Side-chain replacements in an antibody Fv against a surface-adhesin protein E-like target

The target is a surface-adhesin protein E-like domain-containing protein from Chromobacteriaceae.

Target sequence: MKTWVGLCLATLALSAQAAPLADWSVYRQGEALELAVDLASIWREDGLIHFVNQERFAERQYEKGYDVNFHIRRTTGYADCAKYRYAFVSSAYYTASNRHVWSTLYPLPRYSWTWQPVYENSVADAMMRVVCTAGKTASSKKSNRP

Starting Fv, with heavy (HC) and light (LC) chains each numbered sequentially: VH: QVQLQESGPGLVKPSETLSLTCTVSGFPVRYRFLHWVRQAPGKGLEWLGVIDDAVVTNYNTPFTSRLTISVDTSKNQFSLKLSSVTAADTAVYYCARNYVDYLKHWGQGTLVTVSS VL: EIVLTQSPDFQSVTPKEKVTITCRASQSISSYLHWYQQKPDQSPKLLIKHASTLLSGIPSRFSGSGSGTDFTLTINSLEAEDAATYYCQQNYQYPLTFGQGTKLEIK

All structures and changes in binding described here are computational predictions, and none has been checked by experiment.

1. The first design combines HC V100I and HC L103I, and its predicted affinity is higher than that of the starting Fv. In CDR-H3, HC Ile100 rests against target Tyr106 just as valine does, while neither leucine nor isoleucine at HC 103 makes lasting contact with the target. The contacts alone do not explain the gain. Both replacements are carried forward in the parent sequence, the best design so far.

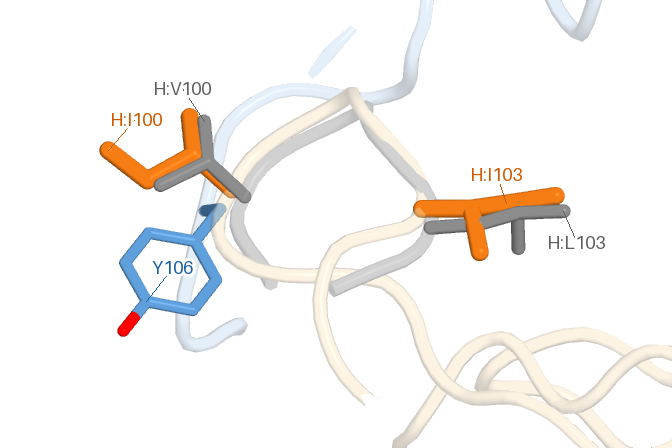
HC V100I and HC L103I beside target Tyr106, with old side chains in gray, new ones in orange and target residues in blue. Throughout, dashed lines are the polar contacts of just the one model drawn; the description keeps to bonds found in a majority of the models.

2. Restoring valine with HC I100V is predicted to boost binding further. HC Val100 keeps the contact with target Tyr106 and also meets target Pro146, so the smaller side chain may fit this spot better. This design becomes the parent sequence and differs from the start only by HC L103I. That replacement therefore accounts for the predicted gain, perhaps by adjusting the base of CDR-H3.

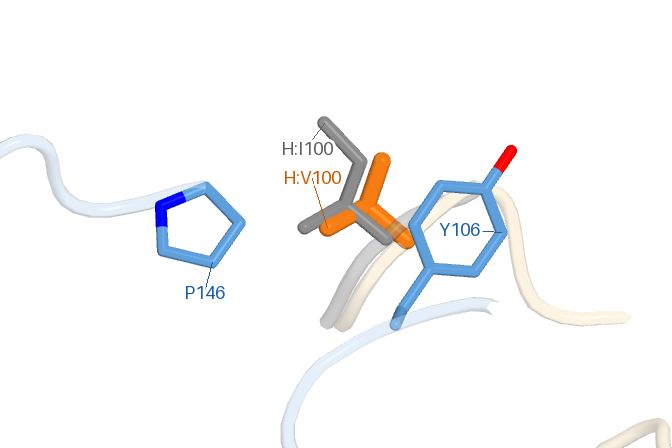
HC I100V with target Tyr106 and Pro146.

3. Together, HC H35A and HC A54Y are predicted to diminish binding greatly. In the parent sequence, HC His35 grazes target Tyr111 and HC Ala54 sits against target Gly65 and Tyr66. The new complex cannot be modelled reliably. Tyrosine may crowd the target, or alanine may leave a gap near target Tyr111, but the two effects cannot be separated. Neither replacement is kept.

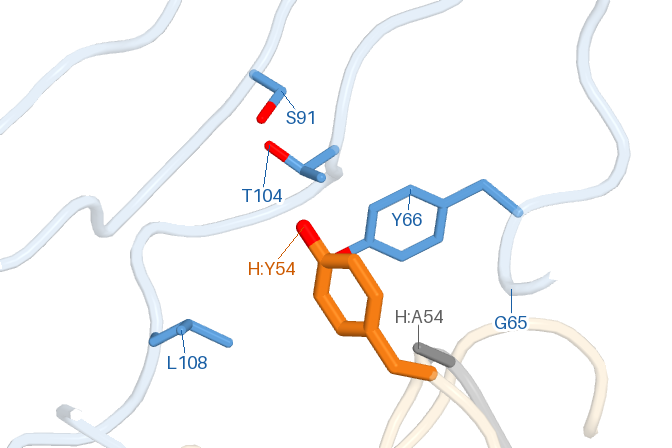
HC A54Y laid onto the parent pose, with target Gly65, Tyr66, Ser91, Thr104 and Leu108.

4. With LC Y94L, predicted affinity is much lower than that of the parent sequence. LC Tyr94 is one of several CDR-L3 residues gathered around target Tyr111. Leucine remains hydrophobic but lacks the flat ring and hydroxyl, which may be needed here, although no dependable pose emerges to show this. Tyrosine stays.

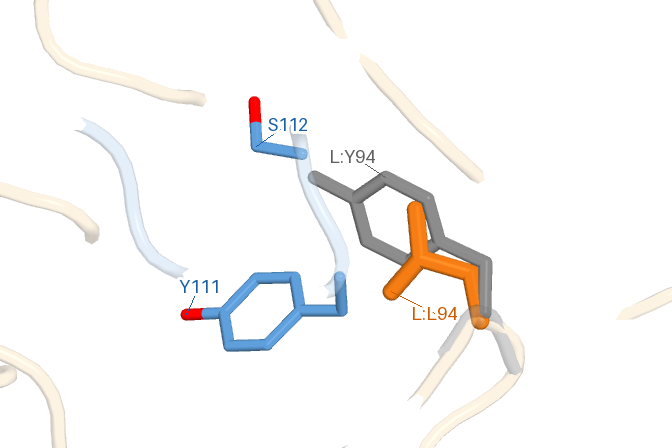
LC Y94L superimposed on the parent pose, near target Tyr111 and Ser112.

5. A larger aromatic at the same position, LC Y94W, is also predicted to be very harmful and is dropped. The packing of LC Tyr94 against target Tyr111 again gives way to an uncertain arrangement of the partners. Taken with the leucine result, this suggests that the site depends on the particular size, shape or hydroxyl of tyrosine, and that a ring alone is insufficient.

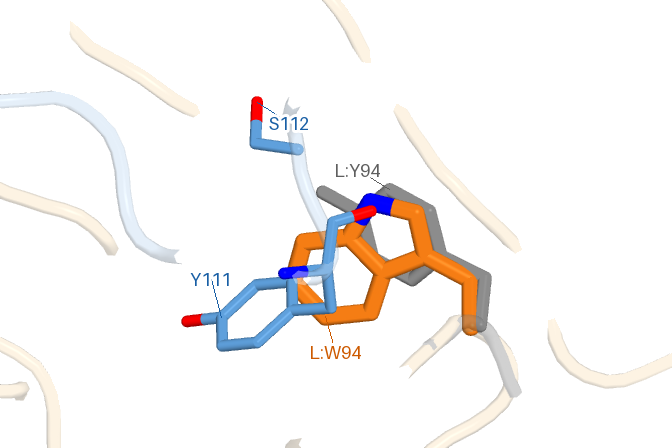
LC Y94W superimposed on the parent pose, near target Tyr111 and Ser112.

6. LC Y92R is predicted to diminish binding sharply. In CDR-L3, LC Tyr92 lies against target Arg110 and hydrogen-bonds to it, while its backbone bonds to that of target Tyr111. Arginine would remove the ring and put one positive charge beside another. Repulsion is plausible, but the model cannot place this design with confidence. The parent sequence is retained.

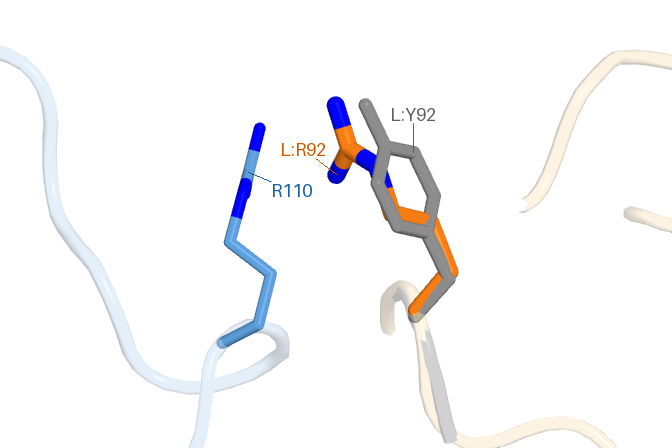
LC Y92R laid onto the parent pose, beside target Arg110.

7. Predicted affinity is far lower after HC V55N, and the replacement is discarded. In CDR-H2, HC Val55 only brushes target Gly65. Asparagine holds no consistent contact, and the Fv shifts on the target. So faint a contact hardly explains the loss, and the branched, nonpolar valine may instead help to shape its loop.

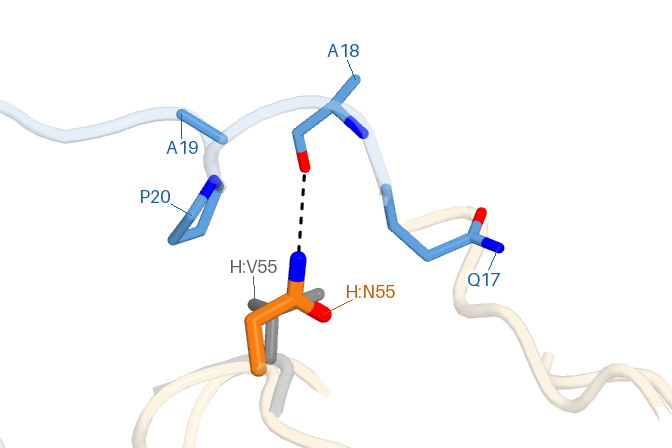
HC V55N with the parent Fv laid onto the new pose, showing target Gln17, Ala18, Ala19 and Pro20.

8. The neighbouring replacement HC A54P is predicted to be strongly harmful. Proline loses the contacts that alanine makes with target Gly65 and Tyr66. In CDR-H1, HC Arg30 and HC Tyr31 also lose their respective hydrogen bonds to the backbones of those residues, and HC Tyr31 no longer rests on target Tyr66. A new hydrogen bond from LC Ser30 to target Asp46 does not compensate. The rigid proline ring probably disturbs how both heavy-chain loops sit on this patch, and alanine is kept.

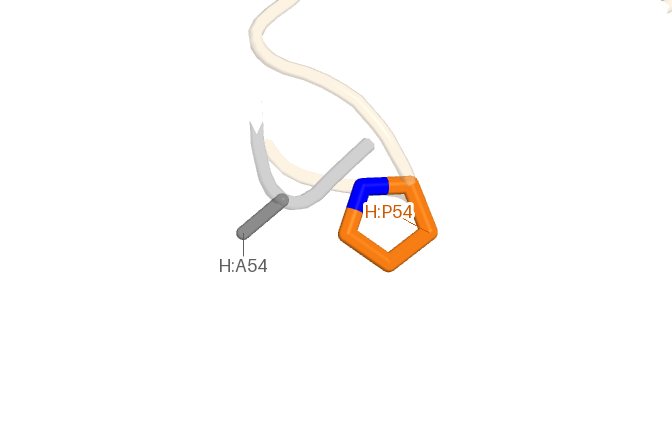
HC A54P with the parent Fv laid onto the new pose and no target residue near enough to draw.

9. HC H35L gives a much lower predicted affinity and is not adopted. HC His35 makes only marginal contact with target Tyr111, yet the leucine design yields no trustworthy pose. Both designs lacking this histidine fare poorly, although the earlier one also changes HC 54. Its polar ring may support the surface that receives target Tyr111.

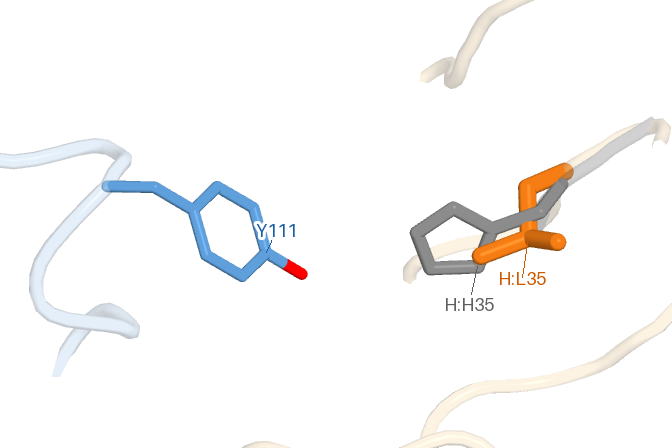
HC H35L placed on the parent pose, next to target Tyr111.

10. The charge reversal HC D101K is predicted to diminish binding severely. In CDR-H3, HC Asp101 lies against target Pro109, whereas the contacts of lysine cannot be assigned reliably. A long, positive side chain may be unwelcome near target Arg110, or aspartate may be needed to hold the loop in shape. The parent sequence stands.

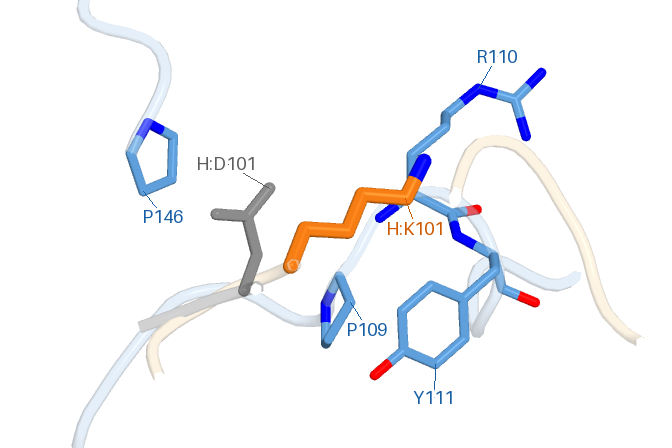
HC D101K placed on the parent pose, with target Pro109, Arg110, Tyr111 and Pro146.

11. Pairing HC D101Y with LC N91E is predicted to be very harmful. In the parent sequence, HC Asp101 meets target Pro109 and LC Asn91 meets target Tyr111. The new design docks differently: HC Tyr101 lies against target Arg56 and Phe57 and hydrogen-bonds to the latter's backbone, while LC Glu91 forms a salt bridge with target Arg56. These contacts look favorable individually but apparently cannot replace the original fit. Neither replacement is carried forward.

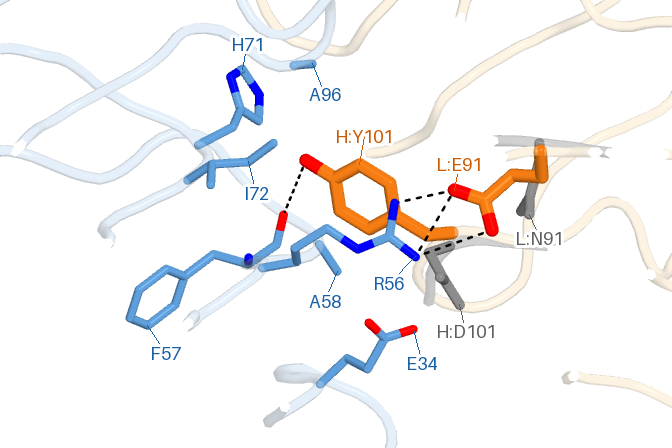
HC D101Y and LC N91E with the parent Fv laid onto the new pose, among target residues including Arg56, Phe57 and Ala58.

12. When HC Y99S and LC N91S are made together, predicted affinity is far lower. HC Ser99 loses the tyrosine's light touch on target Tyr106, and HC Val100 parts from target Pro146. LC Ser91 still lies against target Tyr111 and adds a hydrogen bond between their backbones. The lost contacts point toward CDR-H3, but this design cannot isolate either replacement, and both are dropped.

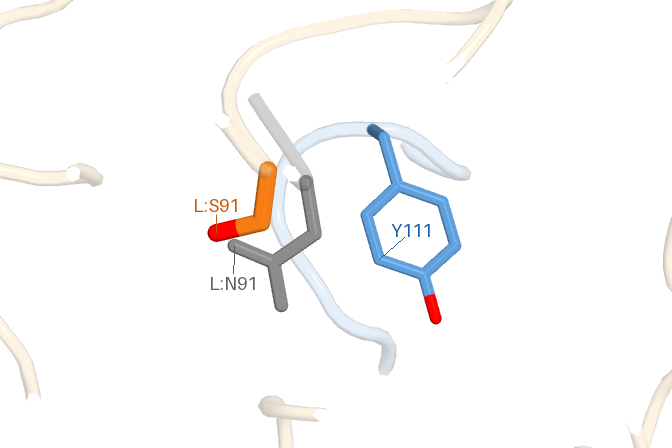
LC N91S beside target Tyr111.

13. LC L96T is predicted to diminish binding greatly, so leucine stays. In CDR-L3, LC Leu96 offers a nonpolar surface to target Tyr111. The shorter, more polar threonine may leave that ring poorly enclosed, though the resulting pose is too uncertain to confirm it.

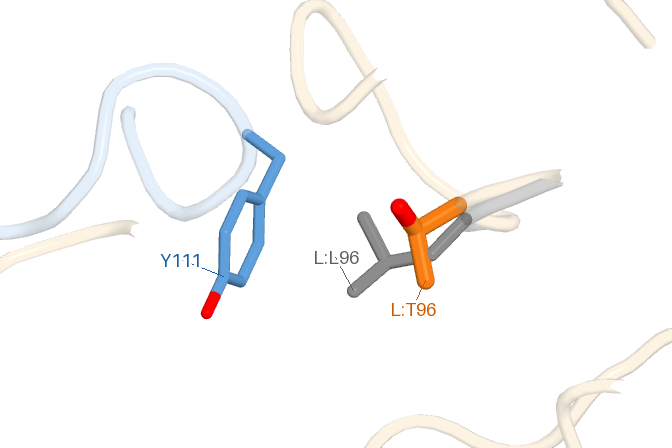
LC L96T overlaid on the parent pose, with target Tyr111.

14. A large fall in predicted affinity follows HC D101P, which is not retained. HC Asp101 contacts target Pro109, but the proline design settles into no credible complex. Lysine, proline and, in a paired design, tyrosine all fare badly here, so charge repulsion cannot be the whole explanation. A specific need for the short, acidic side chain would fit all three.

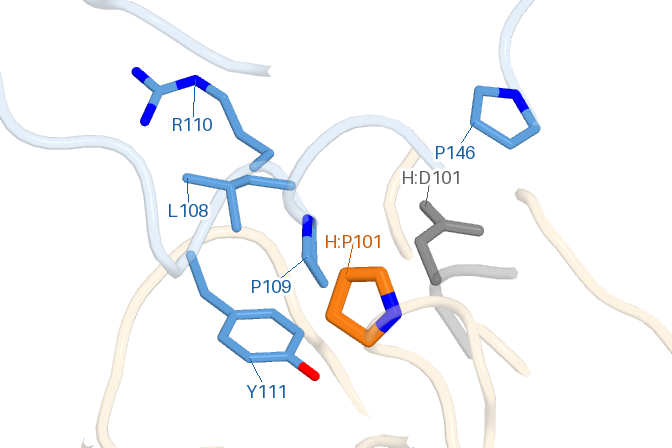
HC D101P overlaid on the parent pose, with target Leu108, Pro109, Arg110, Tyr111 and Pro146.

15. In CDR-H2, HC N58Y is predicted to be harmful, though less so than the preceding replacement. HC Asn58 has no persistent contact with the target, and tyrosine reaches just far enough to skim target Ser112. The contacts do not account for the decline. The parent sequence is unchanged.

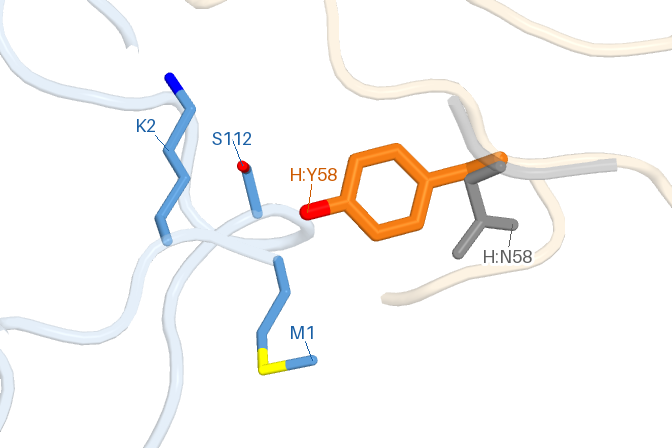
HC N58Y with target Met1, Lys2 and Ser112.

16. HC Y99F removes a single hydroxyl, and predicted affinity is much lower. Both rings make only glancing contact with target Tyr106, which leaves the result unexplained. The hydroxyl may help to organize CDR-H3 from a position that the short serine of design 12 could not reach. Tyrosine is kept.

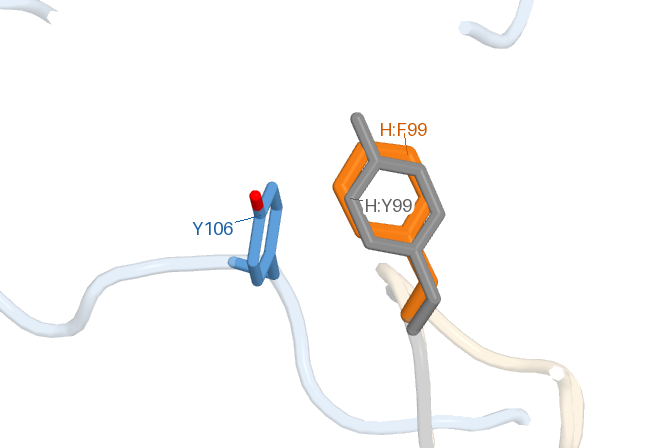
HC Y99F beside target Tyr106.

17. Introducing two arginines, HC D53R and LC Y94R, is predicted to diminish binding steeply. HC Asp53 sits against target Tyr66 and hydrogen-bonds to it, whereas HC Arg53 merely grazes target Tyr66 and Leu108. LC Arg94 preserves contact with target Tyr111 and bonds to its backbone. Further hydrogen bonds join LC Ser30 to target Asp46 and the LC Tyr92 backbone to target Arg110. As in design 8, however, HC Arg30 and HC Tyr31 release target Gly65 and Tyr66, a loss that seems to outweigh the light-chain gains. Neither replacement can be blamed alone, and neither is kept.

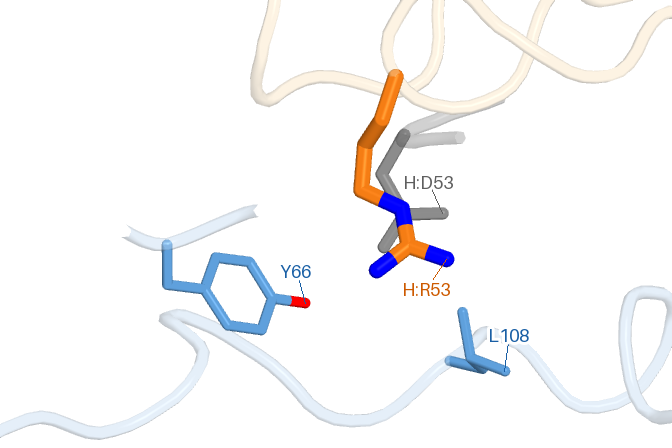
HC D53R with the parent Fv laid onto the new pose, showing target Tyr66 and Leu108.

The best sequence overall is design 2, which carries only HC L103I and has a far higher predicted affinity than the start, with a confidently modelled interface.

Final sequence: VH: QVQLQESGPGLVKPSETLSLTCTVSGFPVRYRFLHWVRQAPGKGLEWLGVIDDAVVTNYNTPFTSRLTISVDTSKNQFSLKLSSVTAADTAVYYCARNYVDYIKHWGQGTLVTVSS VL: EIVLTQSPDFQSVTPKEKVTITCRASQSISSYLHWYQQKPDQSPKLLIKHASTLLSGIPSRFSGSGSGTDFTLTINSLEAEDAATYYCQQNYQYPLTFGQGTKLEIK

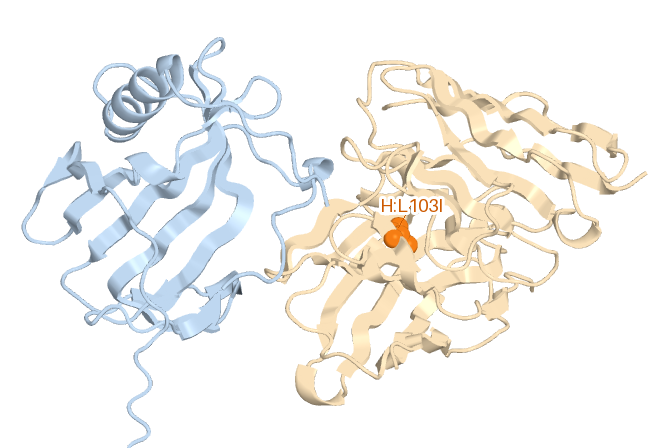
The whole final complex, with the target in pale blue, the Fv in pale orange and the HC L103I side chain as orange spheres.

The predictions favor a binder that holds two target patches at once. The first centres on target Tyr111 and is served by aromatic or nonpolar side chains at HC Phe33, LC Tyr94 and LC Leu96, by LC Asn91, and by a hydrogen bond from HC Asn98. Alongside, target Arg110 is matched by LC Tyr32 and Tyr92, target Pro109 by HC Asp101, and target Tyr106 by the compact HC Val100. The second patch, target Gly65 and Tyr66, takes hydrogen bonds from HC Arg30, Tyr31 and Asp53 and close packing from the small HC Ala54.

Behind these contacts, the predictions prefer isoleucine at HC 103 and favor keeping HC His35, Val55, Asn58 and Tyr99, although these touch the target little or not at all. They disfavor positive charge at LC 92 or HC 101, proline at HC 54 or HC 101, reshaping the side chains around target Tyr111, and gaining new polar contacts at the expense of either patch.